# Designing a minibinder for a Paenibacillus acyl carrier protein

The target is an acyl carrier protein from an unclassified Paenibacillus.

Target sequence: MSHNVEEQIGLIVKESLGLDAVPCASEKDAPLKQYGMDSVAMIRMAVAVEKCFRLKFKGRDLLEKNFATIAAIEKLVWIKLEDAAAVKSAAGGGFE

Starting binder sequence: STRRERRAAFRRRLRAFYELLFDRALAWGEPAEEVLERYQDAIVDSFESRFRSEEDREDFLLLNFRFAQRLRRRVAEARRRRA

The predicted pose of the binder on its target:
């Protein structure tokens, strides 16, 4: 379910930025720089997101804009999950 | 800030990045080259705004090379222990 993805991203953000609490849903568009986000934290988040969702980012994914807000991270995750599903579909369809 | 102070800051920042890359390599069971291919450009790009001189860039390049070599050794050693 989509709220499970958002919930996991919130936990990753909390841990990666050292926050006291998971940001609430109303804060999904809040700039993470307000919580101390920098490039080290961005890479920490990227590594955690890869582990959590079993994704592998490329260098072009690792842009500050993609990690600027919880909403942006969620969008990136969904794009990567959908790309992975499409690749599996194409590979499986090769037998038809 | 002086060149020496900036170089020390570069070293601290690179250490933080490369510890993350080490953890990443171990978590996925990958050689260091795989992690460097995916992440090193983002690390390098994050330093571009921090150079005040060509000497800063040279200091960074040397430090980054040494950290990458250490990552390769650490990951290879860790993988041998787990194999």
């Amino acid at each position: 379910m989509s709220h499970n993805v958002e919930e996991q991203i919130g936990l990753i953000v909390k841990e990666s930025l050292g926050l006291d609490a998971v940001p609430c849903a109303s804060e999904k568009d809040a700039p993470l720089k307000q919580y101390g986000m920098d490039s080290v934290a961005m890479i920490r988040m990227a590594v955690a997101v890869e582990k959590c969702f079993r994704l592998k980012f490329k260098g072009r994914d690792l842009l500050e804009k993609n990690f600027a807000t919880i909403a942006a991270i969620e969008k990136l995750v969904w794009i990567k999950l959908e790309d992975a599903a499409a690749v599996k579909s194409a590979a499986g369809g090769g037998f038809e | 800030s002086t060149r020496r102070e900036r170089r020390a800051a570069f070293r601290r920042r690179l250490r933080a990045f490369y510890e993350l890359l080490f953890d990443r390599a171990l978590a996925w069971g990958e050689p260091a080259e795989e992690v460097l291919e995916r992440y090193q450009d983002a690390i390098v790009d994050s330093f571009e705004s921090r150079f005040r001189s060509e000497e800063d860039r040279e200091d960074f390049l040397l430090l980054n090379f040494r950290f990458a070599q250490r990552l390769r050794r650490r990951v290879a050693e860790a993988r041998r222990r787990r194999a």

Every structure and binding outcome here is a computational prediction, and none comes from an experiment.

## The two helices across the target's face

Step 1 makes R38->F in the binder, and predicted binding worsens. R38, on binder helix 2, lies against the target's K56 and hydrogen-bonds to the backbone of F57. Phenylalanine removes the like-charge pairing with K56, but it cannot donate that hydrogen bond, which may be the greater loss. The variant has no reliable pose to check this against.

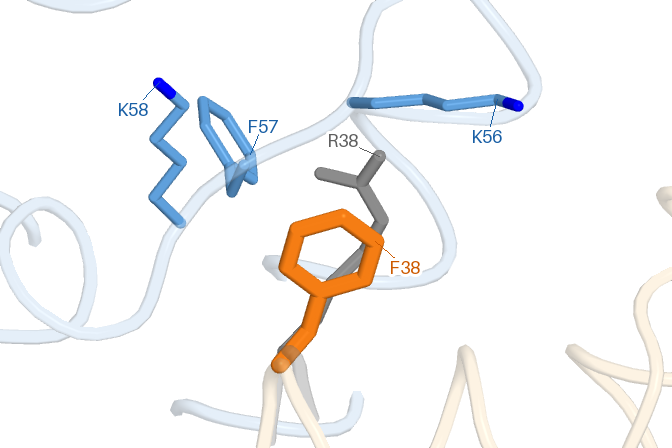
R38->F laid onto the earlier pose near target K56, F57 and K58, with the old side chain gray, the new one orange and target residues blue. Dashes in these pictures mark polar contacts in a single prediction; the text counts only contacts that most of the models share.

Step 2 combines F17->M and R24->Y, both on binder helix 1, and the variant is predicted to be a stronger binder. M17 covers the same target residues as the phenylalanine: S39, V40 and I43. Y24 keeps the arginine's packing on target V47 and E50, but trades the salt bridge to E50 for a hydrogen bond.

The neighbors adjust too. Binder R38 takes up a salt bridge with E50, Y39 adds target A46, and W28 leaves target E50 and L55 for K51. Neither edit can be credited alone, and both enter the parent sequence.

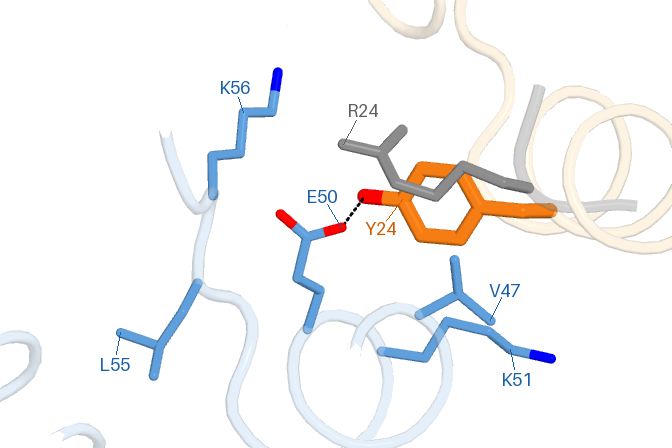
R24->Y with target V47, E50, K51, L55 and K56.

Step 3 makes Y39->L, and the predicted strength of binding shrinks sharply. From binder helix 2, Y39 touches target I43, A46, V47, E50 and L62, and hydrogen-bonds to E50. Leucine is hydrophobic but has less reach and no hydroxyl, which probably explains why no convincing pose emerges.

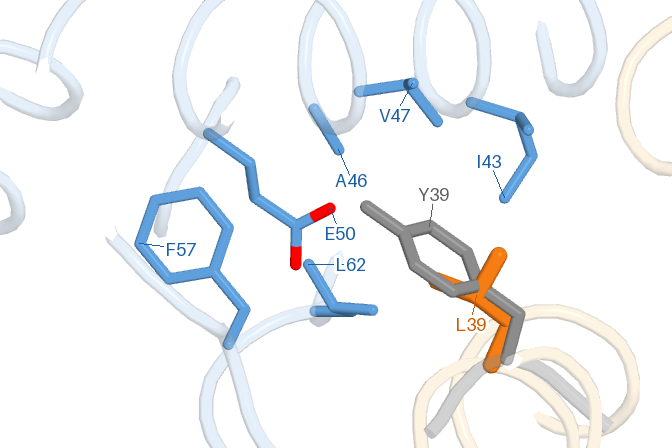
Y39->L with target I43, A46, V47, E50, F57 and L62.

Step 4 makes A42->R, and predicted binding is much worse. Binder A42, about a turn along from Y39, rests on target L62. The new pose is uncertain, but a long, charged side chain is likely a poor fit where a methyl group meets a leucine.

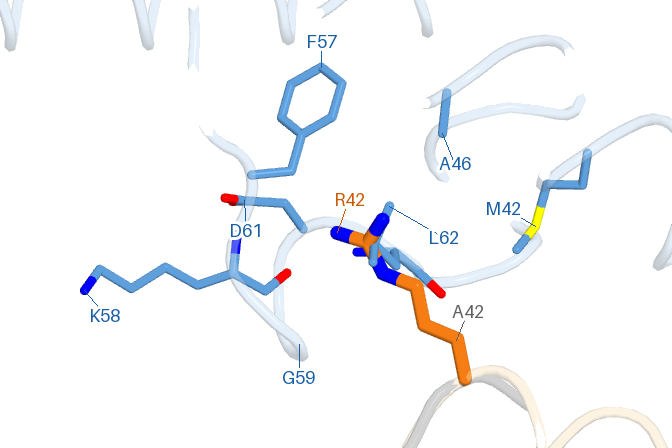
A42->R laid onto the earlier pose, with target M42, A46, F57, K58, G59, D61 and L62.

Step 5 pairs L20->M with R38->Y, giving a variant predicted to bind more weakly than the parent sequence. Binder L20 packs against target I43 and R44, while R38 bridges to E50 and lies along K56. The variant docks differently, and neither new residue holds a consistent contact. Losing the arginine fits step 1, though the methionine may share responsibility.

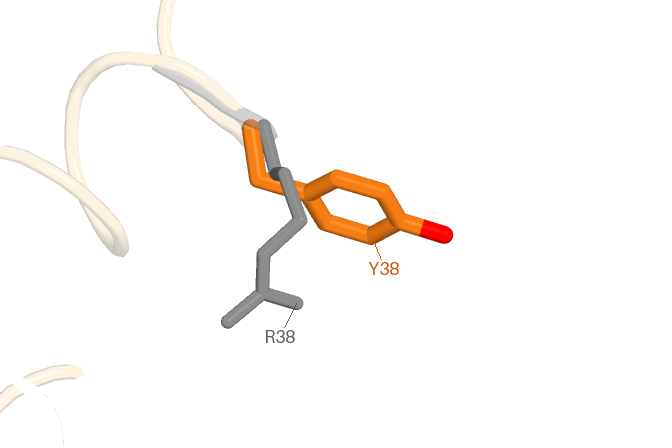
R38->Y, with the old binder laid onto the new pose and no target residue close enough to draw.

## The V40 edge and the central tyrosine

Step 6 makes R13->K, and the predicted strength of binding grows. Binder R13 hydrogen-bonds to target S39, whereas K13 lays its side chain against V40. Lysine keeps the positive charge with a slimmer tip that may sit more easily here, though the contacts alone do not say why the exchange helps. K13 joins the parent sequence.

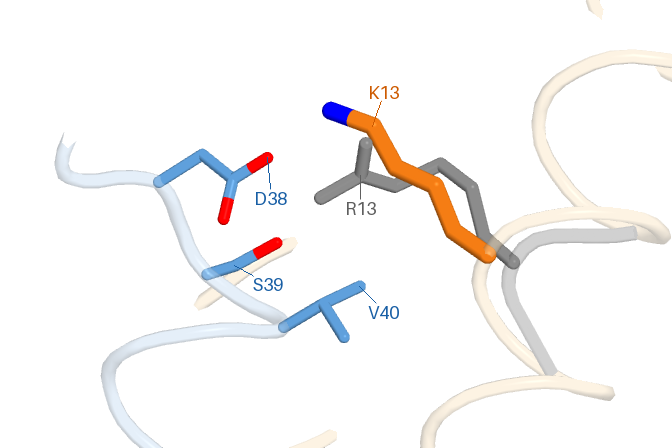
R13->K with target D38, S39 and V40.

Step 7 makes A16->Y, and predicted binding worsens greatly. Binder A16 sits against target V40, and with tyrosine there the complex has no dependable pose. I read this as a close approach with too little room for a ring.

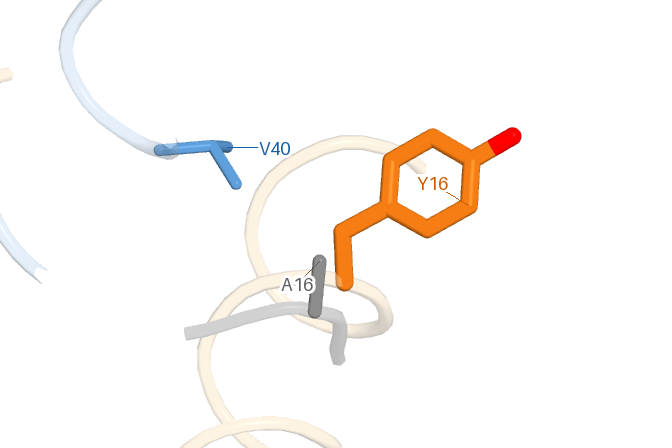
A16->Y beside target V40.

Step 8 combines R38->Y and Y39->V, and the result is predicted to be a weaker binder. In the parent sequence, these neighbors both hold target E50, one by a salt bridge and one by a hydrogen bond, and Y39 also covers the hydrophobic surface beside it. The variant takes another pose, in which neither position keeps a stable contact. Either edit could account for that.

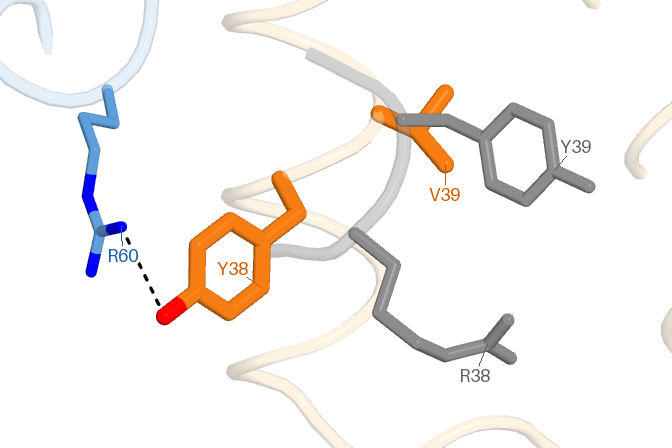
R38->Y and Y39->V near target R60, with the old binder laid onto the new pose.

Step 9 makes K13->F, and predicted binding strength drops steeply. Since binder K13 packs on target V40, a hydrophobic ring might seem suitable, yet the variant finds no reliable pose. Arginine and lysine are both accommodated here, so the position seems to need flexibility, a positively charged tip, or both.

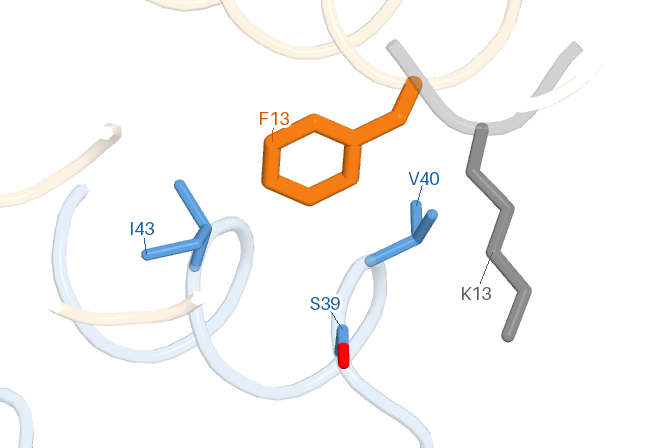
K13->F with target S39, V40 and I43.

Step 10 makes Y39->K, and the predicted verdict is much worse binding. The binder shifts to a different pose, where K39 makes no lasting contact. Lysine could in principle pair with target E50, but a thin, charged chain is presumably no substitute for a ring spread over I43, A46, V47 and L62.

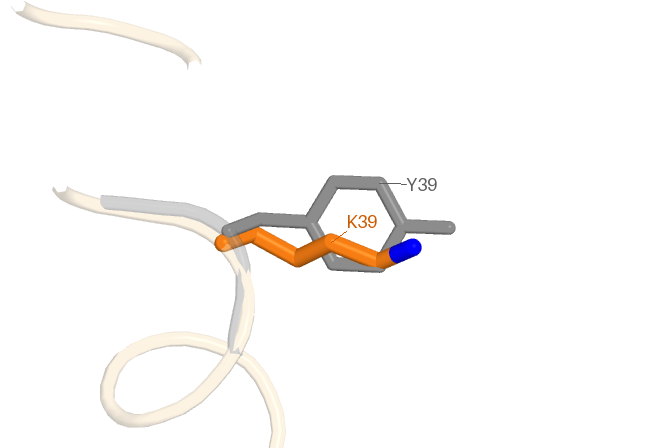
Y39->K, with the old binder laid onto the new pose and no target residue within drawing range.

## Binder helix 1 along the target helix

Step 11 pairs L20->D with E34->D, and the variant is predicted to be a far weaker binder. Binder E34, on helix 2, has no regular target contact at this point, so suspicion falls on position 20. Aspartate might be attracted to target R44, but it would also put a charge against I43. With two edits and no trustworthy pose, that remains an inference.

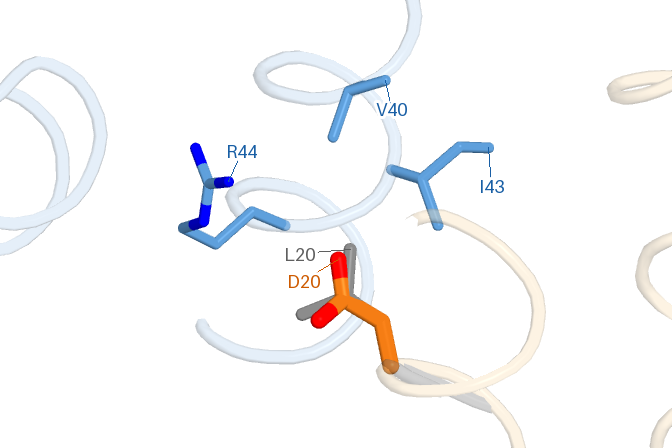
L20->D laid onto the earlier pose, with target V40, I43 and R44.

Step 12 combines L20->F with E30->D, and predicted binding strength falls a long way. Phenylalanine keeps position 20 hydrophobic but may be too bulky against target I43 and R44. E30, in the binder's loop, forms a salt bridge with target K56 that the shorter aspartate may not reach. The pose is too uncertain to separate these possibilities.

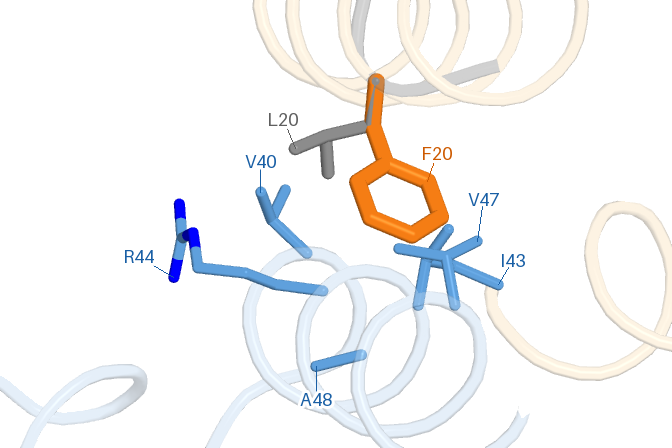
L20->F laid onto the earlier pose, with target V40, I43, R44, V47 and A48.

Step 13 makes M17->R, and predicted binding worsens severely. Both methionine and the original phenylalanine cover target S39, V40 and I43, but arginine yields no credible pose. The likely difficulty is burying a charge against this largely nonpolar patch.

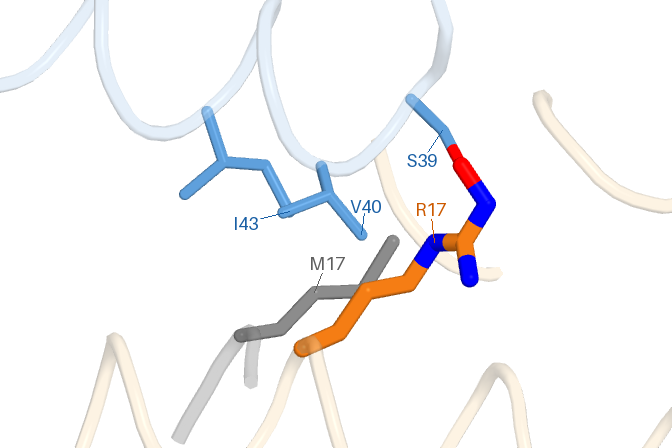
M17->R with target S39, V40 and I43.

Step 14 pairs A16->R with Y24->V, and the variant is expected to bind far more weakly. Arginine brings bulk to the close contact with target V40, as tyrosine does in step 7. Valine at binder position 24 cannot hydrogen-bond to target E50 and has less reach toward V47. Either could do the damage, and no clear pose emerges.

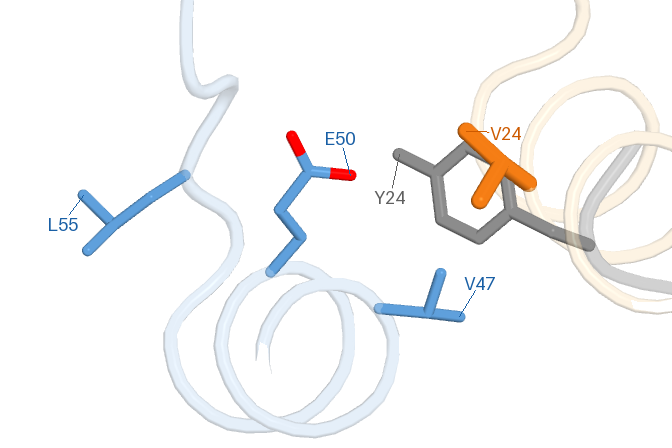
Y24->V with target V47, E50 and L55.

## The rims near L62 and K51

Step 15 makes D45->R, and the predicted strength of binding grows. D45, on binder helix 2, has no persistent contact with the target. Arginine reaches across to hydrogen-bond with the backbone of target G59 and L62, and packs against L63. Its length and donor groups suit a loop with exposed carbonyls, which plausibly explains the gain. R45 is carried into the parent sequence.

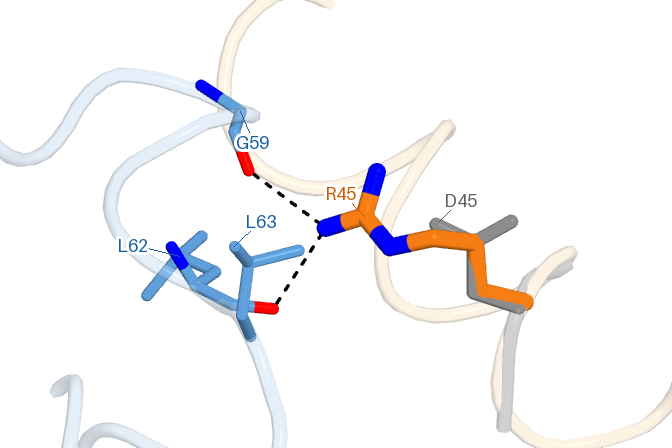
D45->R with target G59, L62 and L63.

Step 16 combines Y24->R with A27->S, and predicted binding improves. Back at binder position 24, arginine keeps the packing on target V47 and E50 and restores the salt bridge to E50. It gives up the tyrosine's contact with target K51, but S27 now packs against that lysine, which A27 only grazes.

Elsewhere in the binder, E34 replaces E30 as the salt-bridge partner of target K56, and R38 regains its hydrogen bond to the F57 backbone. R45 lets go of G59 and L63. Both edits join the parent sequence. Because position 24 changes alongside another edit both here and in step 2, arginine and tyrosine cannot be ranked against each other.

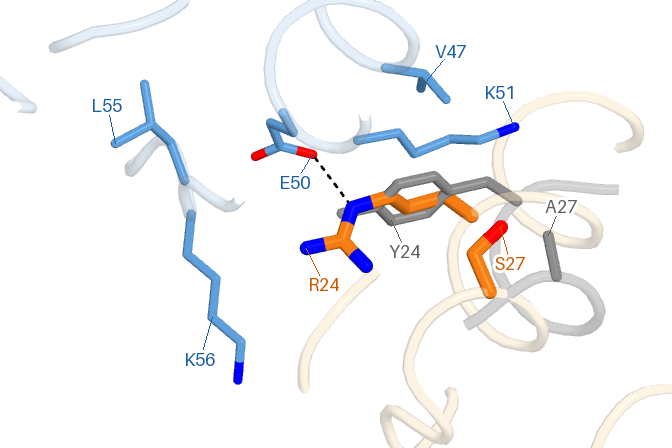
Y24->R and A27->S with target V47, E50, K51, L55 and K56.

## The patch around I43

Step 17 pairs L20->S with Y39->I, and the variant is predicted to be a much weaker binder. L20 and Y39 meet target I43 from the binder's two helices, so shortening both probably uncovers much of the hydrophobic center. The binder adopts another pose, with neither new residue consistently touching the target.

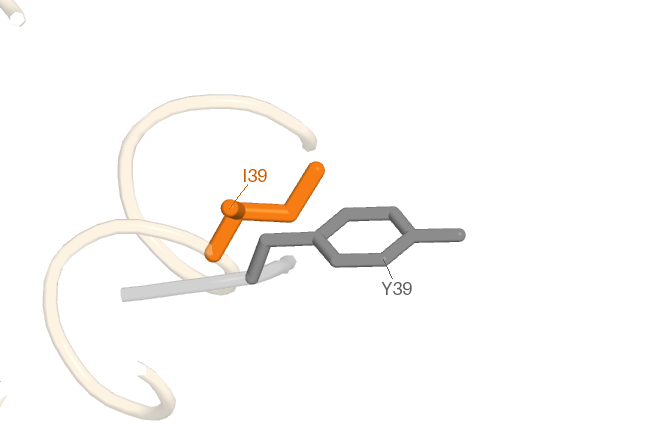
Y39->I in the double variant, with the old binder laid onto the new pose and no target residue near enough to draw.

Step 18 makes Y39->I alone, and predicted binding strength again shrinks sharply. The pose changes, and I39 has no stable target contact. This edit is therefore enough for a large loss, so step 17 says little about serine at position 20. Like leucine and lysine, isoleucine seems unable to replace tyrosine's broad ring and hydroxyl together.

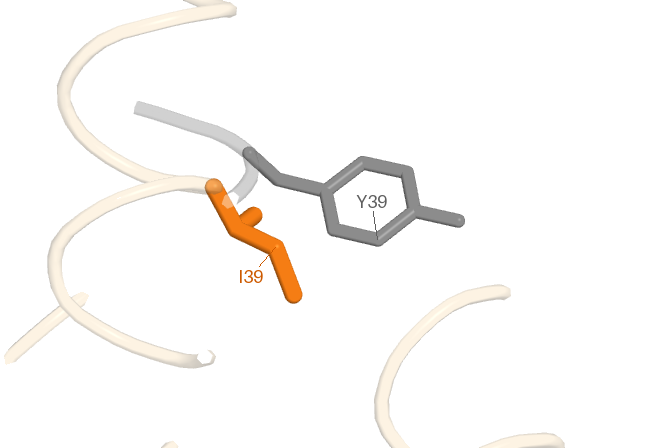
Y39->I alone, with the old binder laid onto the new pose and no target residue close enough to draw.

## The whole interface

The best design is the parent sequence left by step 16. It differs from the start by R13->K, F17->M, A27->S and D45->R, with position 24 back at arginine. It is predicted to bind far better than the starting design, and its interface is modelled with confidence.

Final binder sequence: STRRERRAAFRRKLRAMYELLFDRALSWGEPAEEVLERYQDAIVRSFESRFRSEEDREDFLLLNFRFAQRLRRRVAEARRRRA

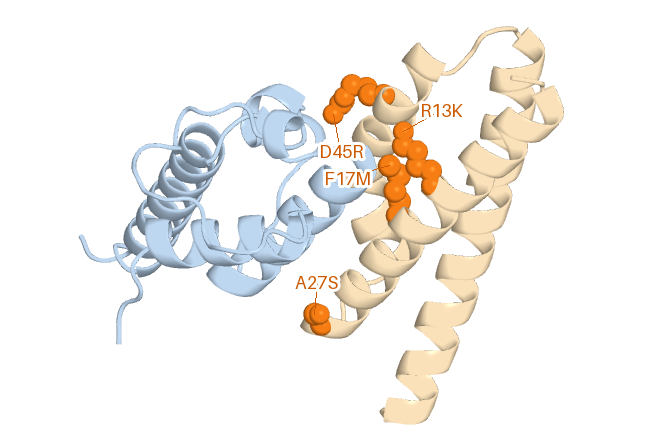
The final complex, with the target pale blue, the binder pale orange and side chains that differ from the start as orange spheres.

## What this target wants from a binder

The predictions favor a hydrophobic center over target V40, I43, A46, V47 and L62. Binder Y39 is the clearest requirement, combining a broad ring with a hydrogen bond to target E50. Binder position 17 suits a nonpolar residue such as methionine or phenylalanine, and positions 16 and 42 appear to need small side chains. Leucine is the safest choice at 20, although every replacement there comes with a second edit.

Around that center, the predictions favor long, polar side chains. Binder R24 and R38 both form salt bridges with target E50, and R38 and R45 reach the target backbone at F57 and L62. Lysine is preferred at binder position 13, where it finishes hydrogen-bonded to target S39. Binder S27, W28 and E34 complete the rim against target K51, R54 and K56, respectively, though their individual contributions are untested.

The changes the predictions disfavor are replacing binder Y39, adding bulk at 16 or 42, putting arginine at 17, and exchanging the flexible positive residues at 13 or 38 for aromatic rings.